# Mutating a minibinder against a TIR domain-containing protein

The target is a TIR domain-containing protein from Brassicaceae.

Target sequence: MASSSSSSSLALIWLYHVFLSFRGEDVRKGFLSHILKEFKSKGIIVFIDNEIKRGESVGPGLVKAIRHSRVSVVSLSPNYASSSWCLDELVAIMKCREEVGQTVLTIFYKVDPSDVRKQTGDFGKAFDGTCVGKTEEGKEAWRQALNDVAGIAGYHSSNWLAHFFFILPCGY

Starting binder: MTLEEFFEKLFEILKDSISPEGYYKFIYRYAKKELGIDISKDFLSKEERKKVKKIAEKIKEFAKENGIDFDIGELFDFAKEQ

Predicted complex (target, then binder):
Amino acid sequence: MASSSSSSSLALIWLYHVFLSFRGEDVRKGFLSHILKEFKSKGIIVFIDNEIKRGESVGPGLVKAIRHSRVSVVSLSPNYASSSWCLDELVAIMKCREEVGQTVLTIFYKVDPSDVRKQTGDFGKAFDGTCVGKTEEGKEAWRQALNDVAGIAGYHSSNWLAHFFFILPCGY
Amino acid sequence: MTLEEFFEKLFEILKDSISPEGYYKFIYRYAKKELGIDISKDFLSKEERKKVKKIAEKIKEFAKENGIDFDIGELFDFAKEQ
Repeated sequence: MASSSSSSSLALIWLYHVFLSFRGEDVRKGFLSHILKEFKSKGIIVFIDNEIKRGESVGPGLVKAIRHSRVSVVSLSPNYASSSWCLDELVAIMKCREEVGQTVLTIFYKVDPSDVRKQTGDFGKAFDGTCVGKTEEGKEAWRQALNDVAGIAGYHSSNWLAHFFFILPCGY
Repeated sequence: MTLEEFFEKLFEILKDSISPEGYYKFIYRYAKKELGIDISKDFLSKEERKKVKKIAEKIKEFAKENGIDFDIGELFDFAKEQ
């Protein structure tokens, strides 16, 4: 029994199959509906954060929802980093991955993974705006989470930007 | 990866969770954690059984979209084996 080895950790009790992290501004009017339809058609139980309860920081209830999900799916999109809530949520997800080995999958929706990893381009400009007035410790936690998540294999909705950078005669 | 490949990978990760036994485990855990009801106990009140049945029926309908149908009565048999 798991309690015999660490005593503090029972096997993770999943209340959700998927925790879905996304920026509603970017995806609500089409892509989100498509993804949710696919989840439902496969019998996948998804936690969707209720954006009307957004406060100063990610609360204990949200951290619990993340930890009680079998998989976290992070949909990175052009305005994801313009929301400190999304960034704090991402930090919590990546911490869960580090601490208990939770599986994280990514969707790069209309963003280049290299821009997420390096916080460059339009993605980086959104991130820089969110960083105004934040502590160096907080910003570094966000940068690390973005760097880490960008390295996770996932769906790319637009490979045009990746093909463009890859095809340019700078290192092909 | 393609969107199709993404969902194939996700489904492979979740395959044991989206099975009759997986849904029984989900309902058992949900009842205990969110409703305070341990369905493995010998004596559940009428009200407790009604609450568990309600959530089990919602999960059953949800699962049918993945071609998985299960008997809610078997949930209680599963719970006794825990």

Every structure and outcome here is a computed prediction, and none comes from an experiment.

## Ile18Leu and Phe62Tyr

The binder's Ile18 only grazes the target, while Phe62 rests against target Lys40, Gly43, Ile44 and Ile45. Does Ile18Leu with Phe62Tyr help or hurt?

It is predicted to help, and this mutant becomes the working design, the base for further mutations. Leu18 reaches target Ile44, and Tyr62 keeps Gly43 and Ile45, though binder Glu65 loses its salt bridge to Lys40. Leucine may fit better, but either mutation could be responsible.

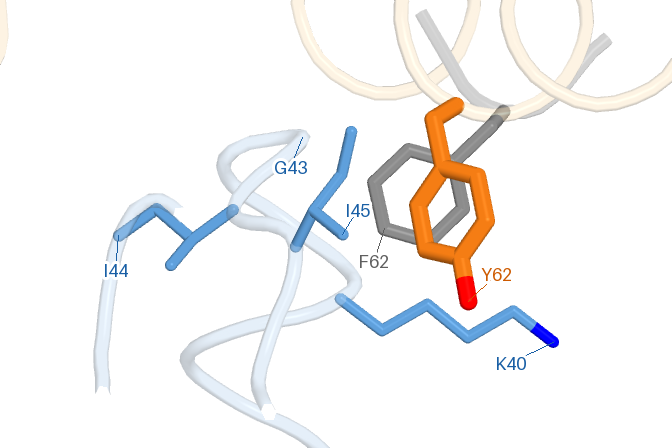
Phe62Tyr, old side chain gray and new orange, with target Lys40, Gly43, Ile44 and Ile45 in blue. The close-ups each come from a single predicted structure, whose polar contacts are dashed; the description keeps to bonds found in a majority of the models.

## Leu10Phe and Lys32Leu

Leu10, in the first helix, nestles among target Val18, Phe39, Val71 and Leu105; Lys32 has no lasting contact. What should we expect of Leu10Phe with Lys32Leu?

Severely impaired predicted binding. The binder cannot be placed reliably, perhaps because phenylalanine overfills a site suited to leucine.

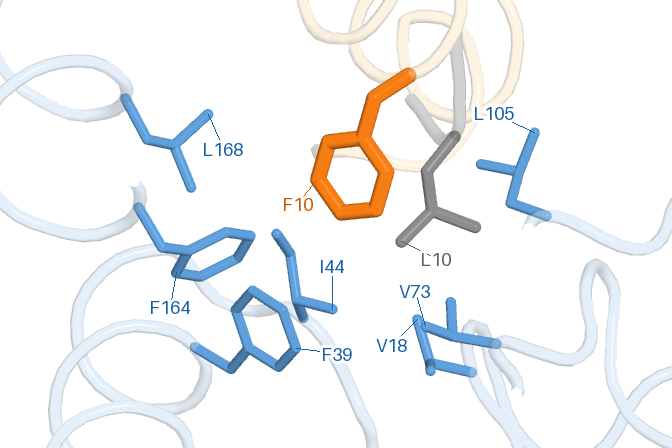
Leu10Phe among target Val18, Phe39 and Leu105.

## Arg29Asn

Arg29, in the second helix, touches target Ile13 and Trp14 and hydrogen-bonds to the backbone of Leu12. How would Arg29Asn change the interaction?

It is predicted to strengthen it, and is kept. Asn29 retains only target Ile13, while binder Leu18 gains His17. A shorter, neutral side chain may suit this target loop, though the contacts hardly explain the gain.

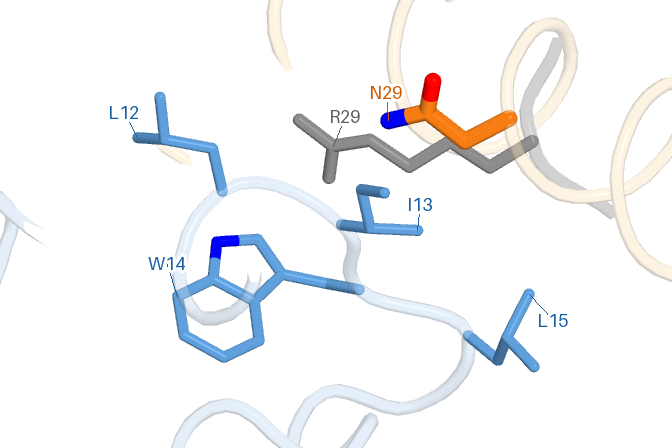
Arg29Asn beside target Leu12, Ile13 and Trp14.

## Met1Gln and Phe7Leu

Met1 touches target Gly154, and Phe7 lies against target Ile35, Glu38 and Phe39. Would Met1Gln with Phe7Leu beat the working design?

Probably not; they are predicted to be even, so neither mutation stays. Gln1 has no steady partner, while Leu7 keeps Glu38 and Phe39, apparently enough coverage of this helix.

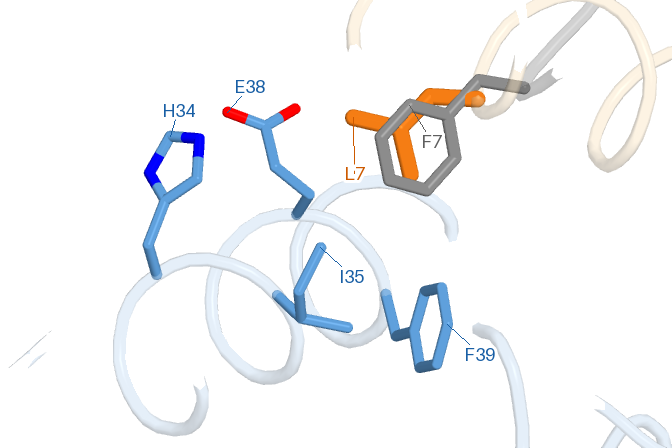
Phe7Leu against target Ile35, Glu38 and Phe39.

## Asn66Glu

Asn66, in the third helix, touches target Lys42. Does Asn66Glu bind more tightly or more loosely?

More loosely, by prediction, so asparagine stays. Glu66 still touches Lys42 but forms no salt bridge, so its charge may go uncompensated.

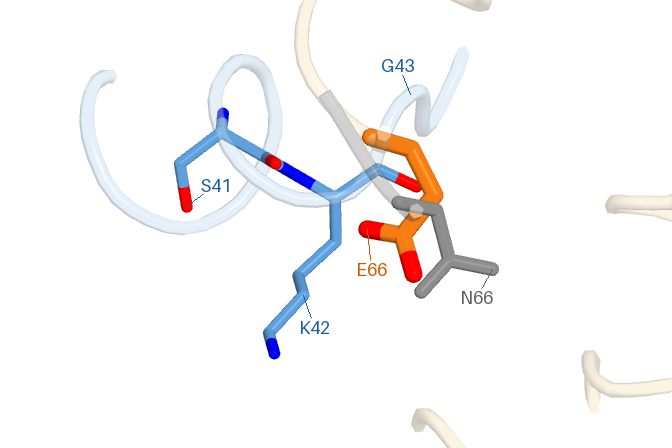
Asn66Glu near target Ser41, Lys42 and Gly43.

## Lys9Ala and Leu10Phe

Lys9 leans on target Leu105, part of the hydrophobic site holding binder Leu10. Does Lys9Ala with Leu10Phe help or hurt?

It hurts badly in the prediction, leaving no dependable binding mode. Both Leu10Phe mutants fare alike, which suggests crowding by the ring, although neither tests it alone.

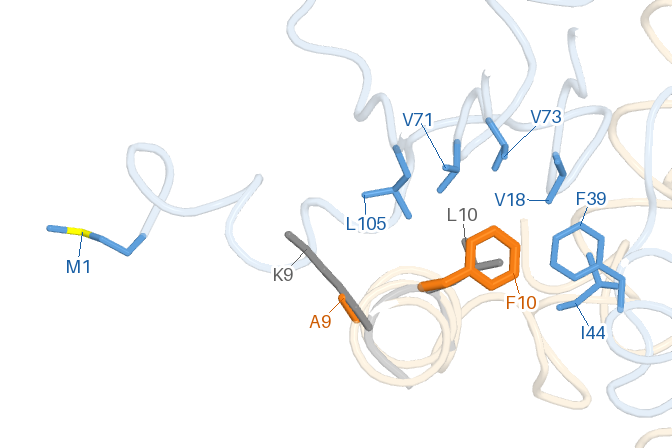
Leu10Phe and Lys9Ala near target Phe39, Val71 and Leu105.

## Lys33Glu and Glu34Leu

Lys33 brushes target Leu15, Lys64 and His68; Glu34 touches that Leu15 and forms a salt bridge with that Lys64. What should we expect of Lys33Glu with Glu34Leu?

Improved predicted binding, and both are carried forward. Glu33 meets target Ile13 and Leu15, while Leu34 has no stable contact. Binder Asn29 and Tyr30 gain hydrogen bonds to the backbone of target Trp14 and Leu15. A closer fit along this loop may outweigh the lost salt bridge.

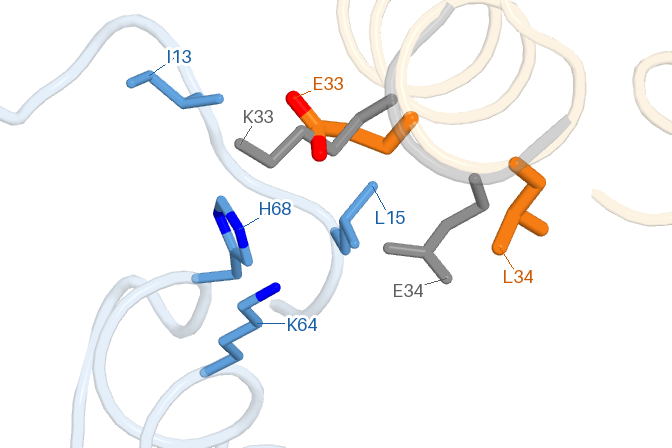
Lys33Glu and Glu34Leu with target Ile13, Leu15, Lys64 and His68.

## Ile27Val, Tyr30Glu and Lys64Glu

Tyr30 touches target Leu15 and bonds to its backbone; the binder's Ile27 and Lys64 lack steady contacts. How would Ile27Val, Tyr30Glu and Lys64Glu change the interaction?

They are predicted to strengthen it, and join the working design. Glu30 merely skims Leu15, and the other two remain unengaged. Binder Glu4, Tyr23 and Leu34 pick up target Tyr172, Ile45 and Leu15 respectively, while Leu18 loses Ile44. The mutated residues' own contacts do not explain the gain.

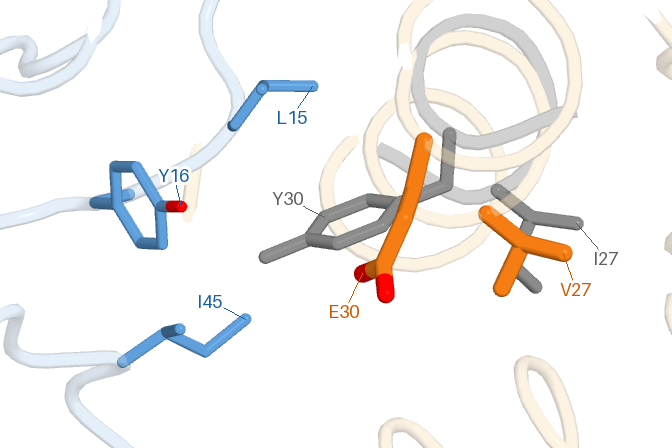
Tyr30Glu and Ile27Val with target Leu15, Tyr16 and Ile45.

## Phe11Tyr, Ile13Gln and Tyr23Asn

Phe11 touches target Lys42 and Ile44, and binder Ile13 touches target Leu105. Tyr23 meets target His17 and Ile45 and hydrogen-bonds to the backbone of Gly43. Would Phe11Tyr, Ile13Gln and Tyr23Asn beat the working design?

No; the mutant is predicted to fall far short, with no trustworthy placement. All three add polarity, which may undermine nonpolar packing, but their effects cannot be separated.

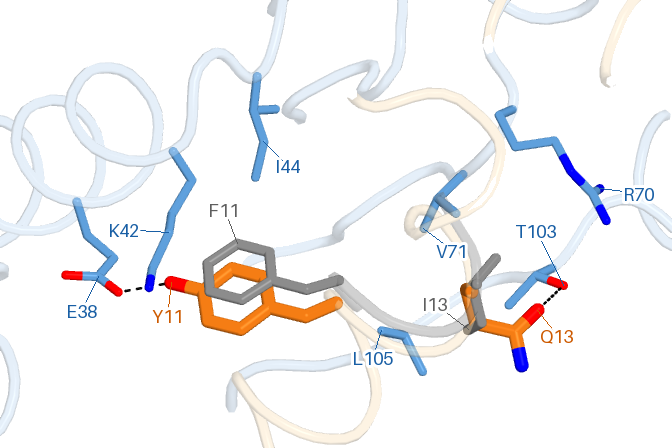
Ile13Gln and Phe11Tyr near target Lys42, Ile44 and Leu105.

## Phe6Asn and Glu33Lys

Phe6 covers Val73, Leu105, Ile107 and Tyr155 on the target's strands; Glu33 touches target Ile13 and Leu15. Does Phe6Asn with Glu33Lys bind more tightly or more loosely?

Far more loosely, by prediction, and its position becomes uncertain. Earlier designs dock with Lys33, so suspicion falls on small, polar asparagine facing a hydrophobic patch.

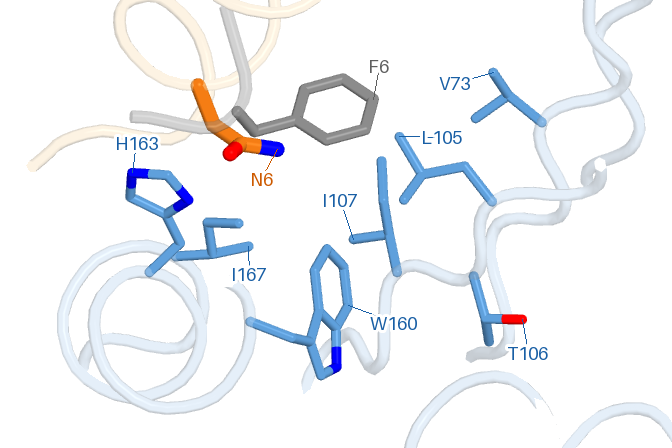
Phe6Asn facing target Val73, Leu105 and Ile107.

## Phe7Gln

Phe7 still lies against target Ile35, Glu38 and Phe39. Does Phe7Gln help or hurt?

It is predicted to hurt. Gln7 only grazes Glu38, and binder Phe11 and Glu4 lose their contacts, though Met1 gains target Ala153. Since leucine is tolerated here, hydrophobicity seems to matter more than the ring.

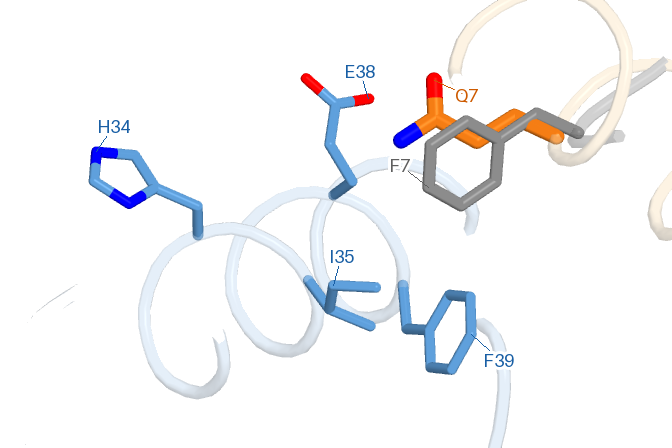
Phe7Gln beside target Ile35, Glu38 and Phe39.

## Ile13Leu and Leu14Gly

Binder Ile13 touches target Leu105, and Leu14 sits among target His17, Ile44 and Arg70. What should we expect of Ile13Leu with Leu14Gly?

Greatly impaired predicted binding, with no convincing complex. Glycine is the likelier cause, since it removes the side chain and tends to destabilize helices.

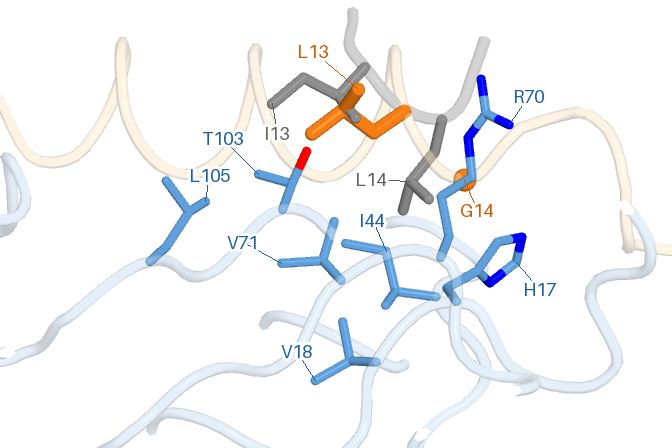
Leu14Gly and Ile13Leu with target His17, Ile44, Arg70 and Leu105.

## Leu18Phe and Glu65Ile

Leu18 touches target His17, and Glu65 again has its salt bridge to target Lys40. How would Leu18Phe with Glu65Ile change the interaction?

The pair is predicted to weaken it. Phe18 adds target Ile44, Ile65 touches Lys40 and Ser41, and binder Glu33 pairs with target Lys64. These gains may not repay losing the Lys40 bridge and binder Ser17's backbone hydrogen bond to His17.

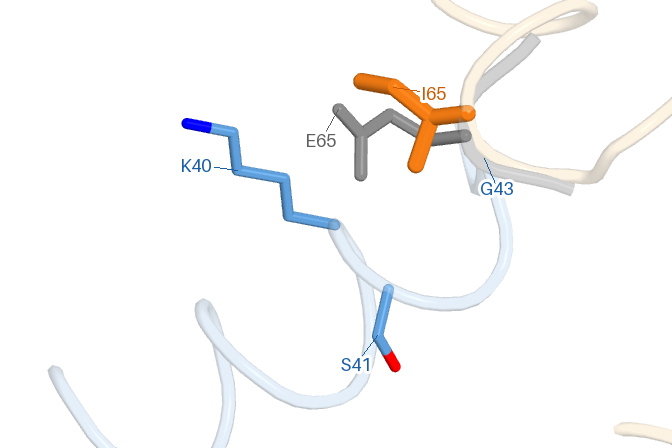
Glu65Ile near target Lys40, Ser41 and Gly43.

## Leu18Ile and Tyr62Glu

Leu18 meets target His17, while Tyr62 covers target Gly43, Ile44 and Ile45. Would Leu18Ile with Tyr62Glu beat the working design?

No; predicted binding is far weaker. The binder shifts, with Ile18 against target Tyr16, His17 and Ile45, and Glu62 hydrogen-bonded to Tyr16. The starting binder also has Ile18, so trading a ring for a charge is the likelier problem.

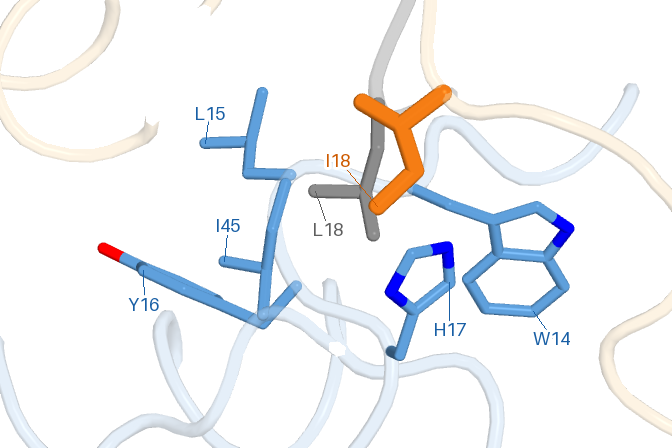
Leu18Ile near target Tyr16, His17 and Ile45, with the old binder laid onto the new pose.

## Glu4Arg, Ile13His and Phe26Tyr

Binder Glu4 and Ile13 touch target Tyr172 and Leu105 respectively; Phe26 spans target Trp14 through His17, plus Ile45. Do Glu4Arg, Ile13His and Phe26Tyr tighten or loosen binding?

They are predicted to loosen it, despite new hydrogen bonds from His13 to target Thr103 and from Tyr26 to the backbone of target Tyr16. Arg4 leaves Tyr172, His13 leaves Leu105 and binder Glu65 loses its salt bridge, which together may cost more.

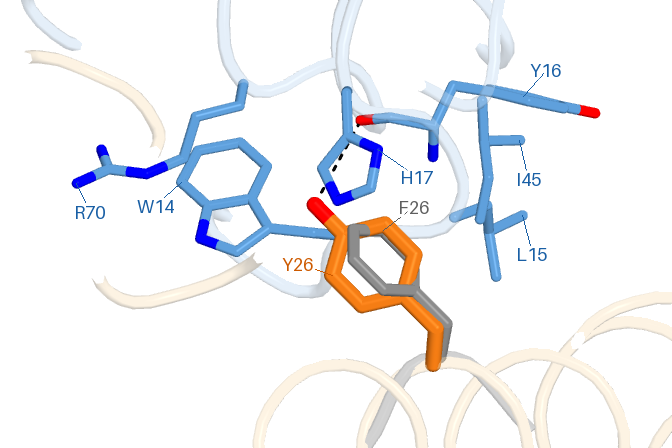
Phe26Tyr against target Trp14, Leu15, Tyr16, His17 and Ile45.

## Glu4Leu

Glu4 touches only target Tyr172. Does Glu4Leu help or hurt?

Neither, in the prediction, so glutamate stays. Leu4 gives up the contact, suggesting that it contributes little.

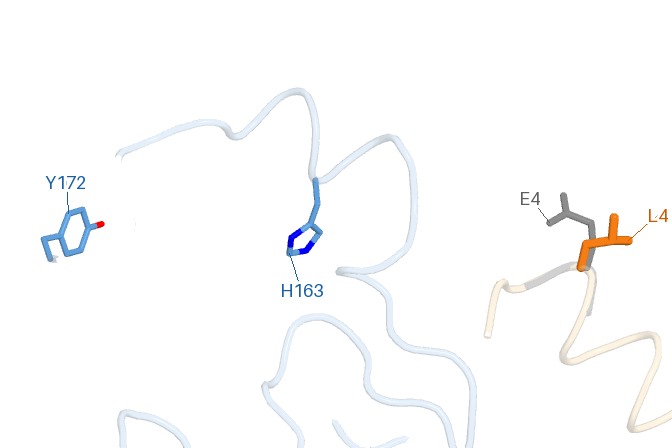
Glu4Leu with target His163 and Tyr172.

## Leu14Lys and Glu65Leu

Leu14 contacts target His17, Ile44 and Arg70, and Glu65 pairs with target Lys40. What should we expect of Leu14Lys with Glu65Leu?

Much poorer predicted binding, with no settled placement. Lysine would bring positive charge beside Arg70, and leucine cannot form the salt bridge; both may contribute.

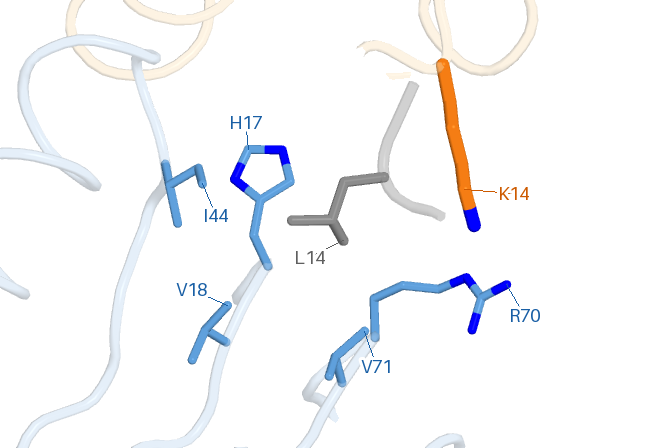
Leu14Lys near target His17, Ile44 and Arg70, with the mutant laid onto the earlier design's pose.

## What does this target want?

The best design is the working design completed by Ile27Val, Tyr30Glu and Lys64Glu, which also carries Ile18Leu, Phe62Tyr, Arg29Asn, Lys33Glu and Glu34Leu. Its interface is confidently modelled, and its predicted binding is far better than at the start.

Final sequence: MTLEEFFEKLFEILKDSLSPEGYYKFVYNEAKELLGIDISKDFLSKEERKKVKKIAEKIKEYAEENGIDFDIGELFDFAKEQ

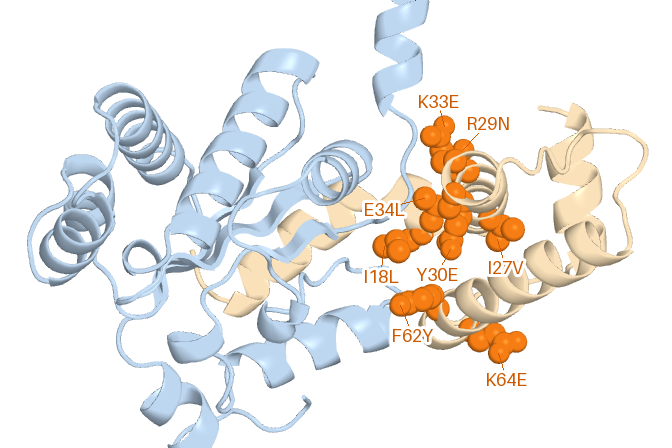
The final complex, with the target pale blue, the binder pale orange and the changed side chains as orange spheres.

The predictions favor a hydrophobic face on the binder's first helix: Phe6 over the target's strands, phenylalanine or leucine at 7, and leucine at 10 and 14, supported by Phe11, Ile13 and Leu18. On the second helix, they favor keeping Tyr23 and Phe26 against target His17 and Ile45, with Asn29 and Glu33 along the target's Ile13 to Leu15 loop. On the third, they favor an aromatic ring at 62, glutamate at 65 facing target Lys40, and asparagine over glutamate at 66.

They disfavor extra bulk at 10, polar replacements at 6, 7 and 13, glycine or lysine at 14, and glutamate at 62, though most of these inferences rest on combined mutations. Throughout, preserving nonpolar packing appears to count for more than adding a hydrogen bond.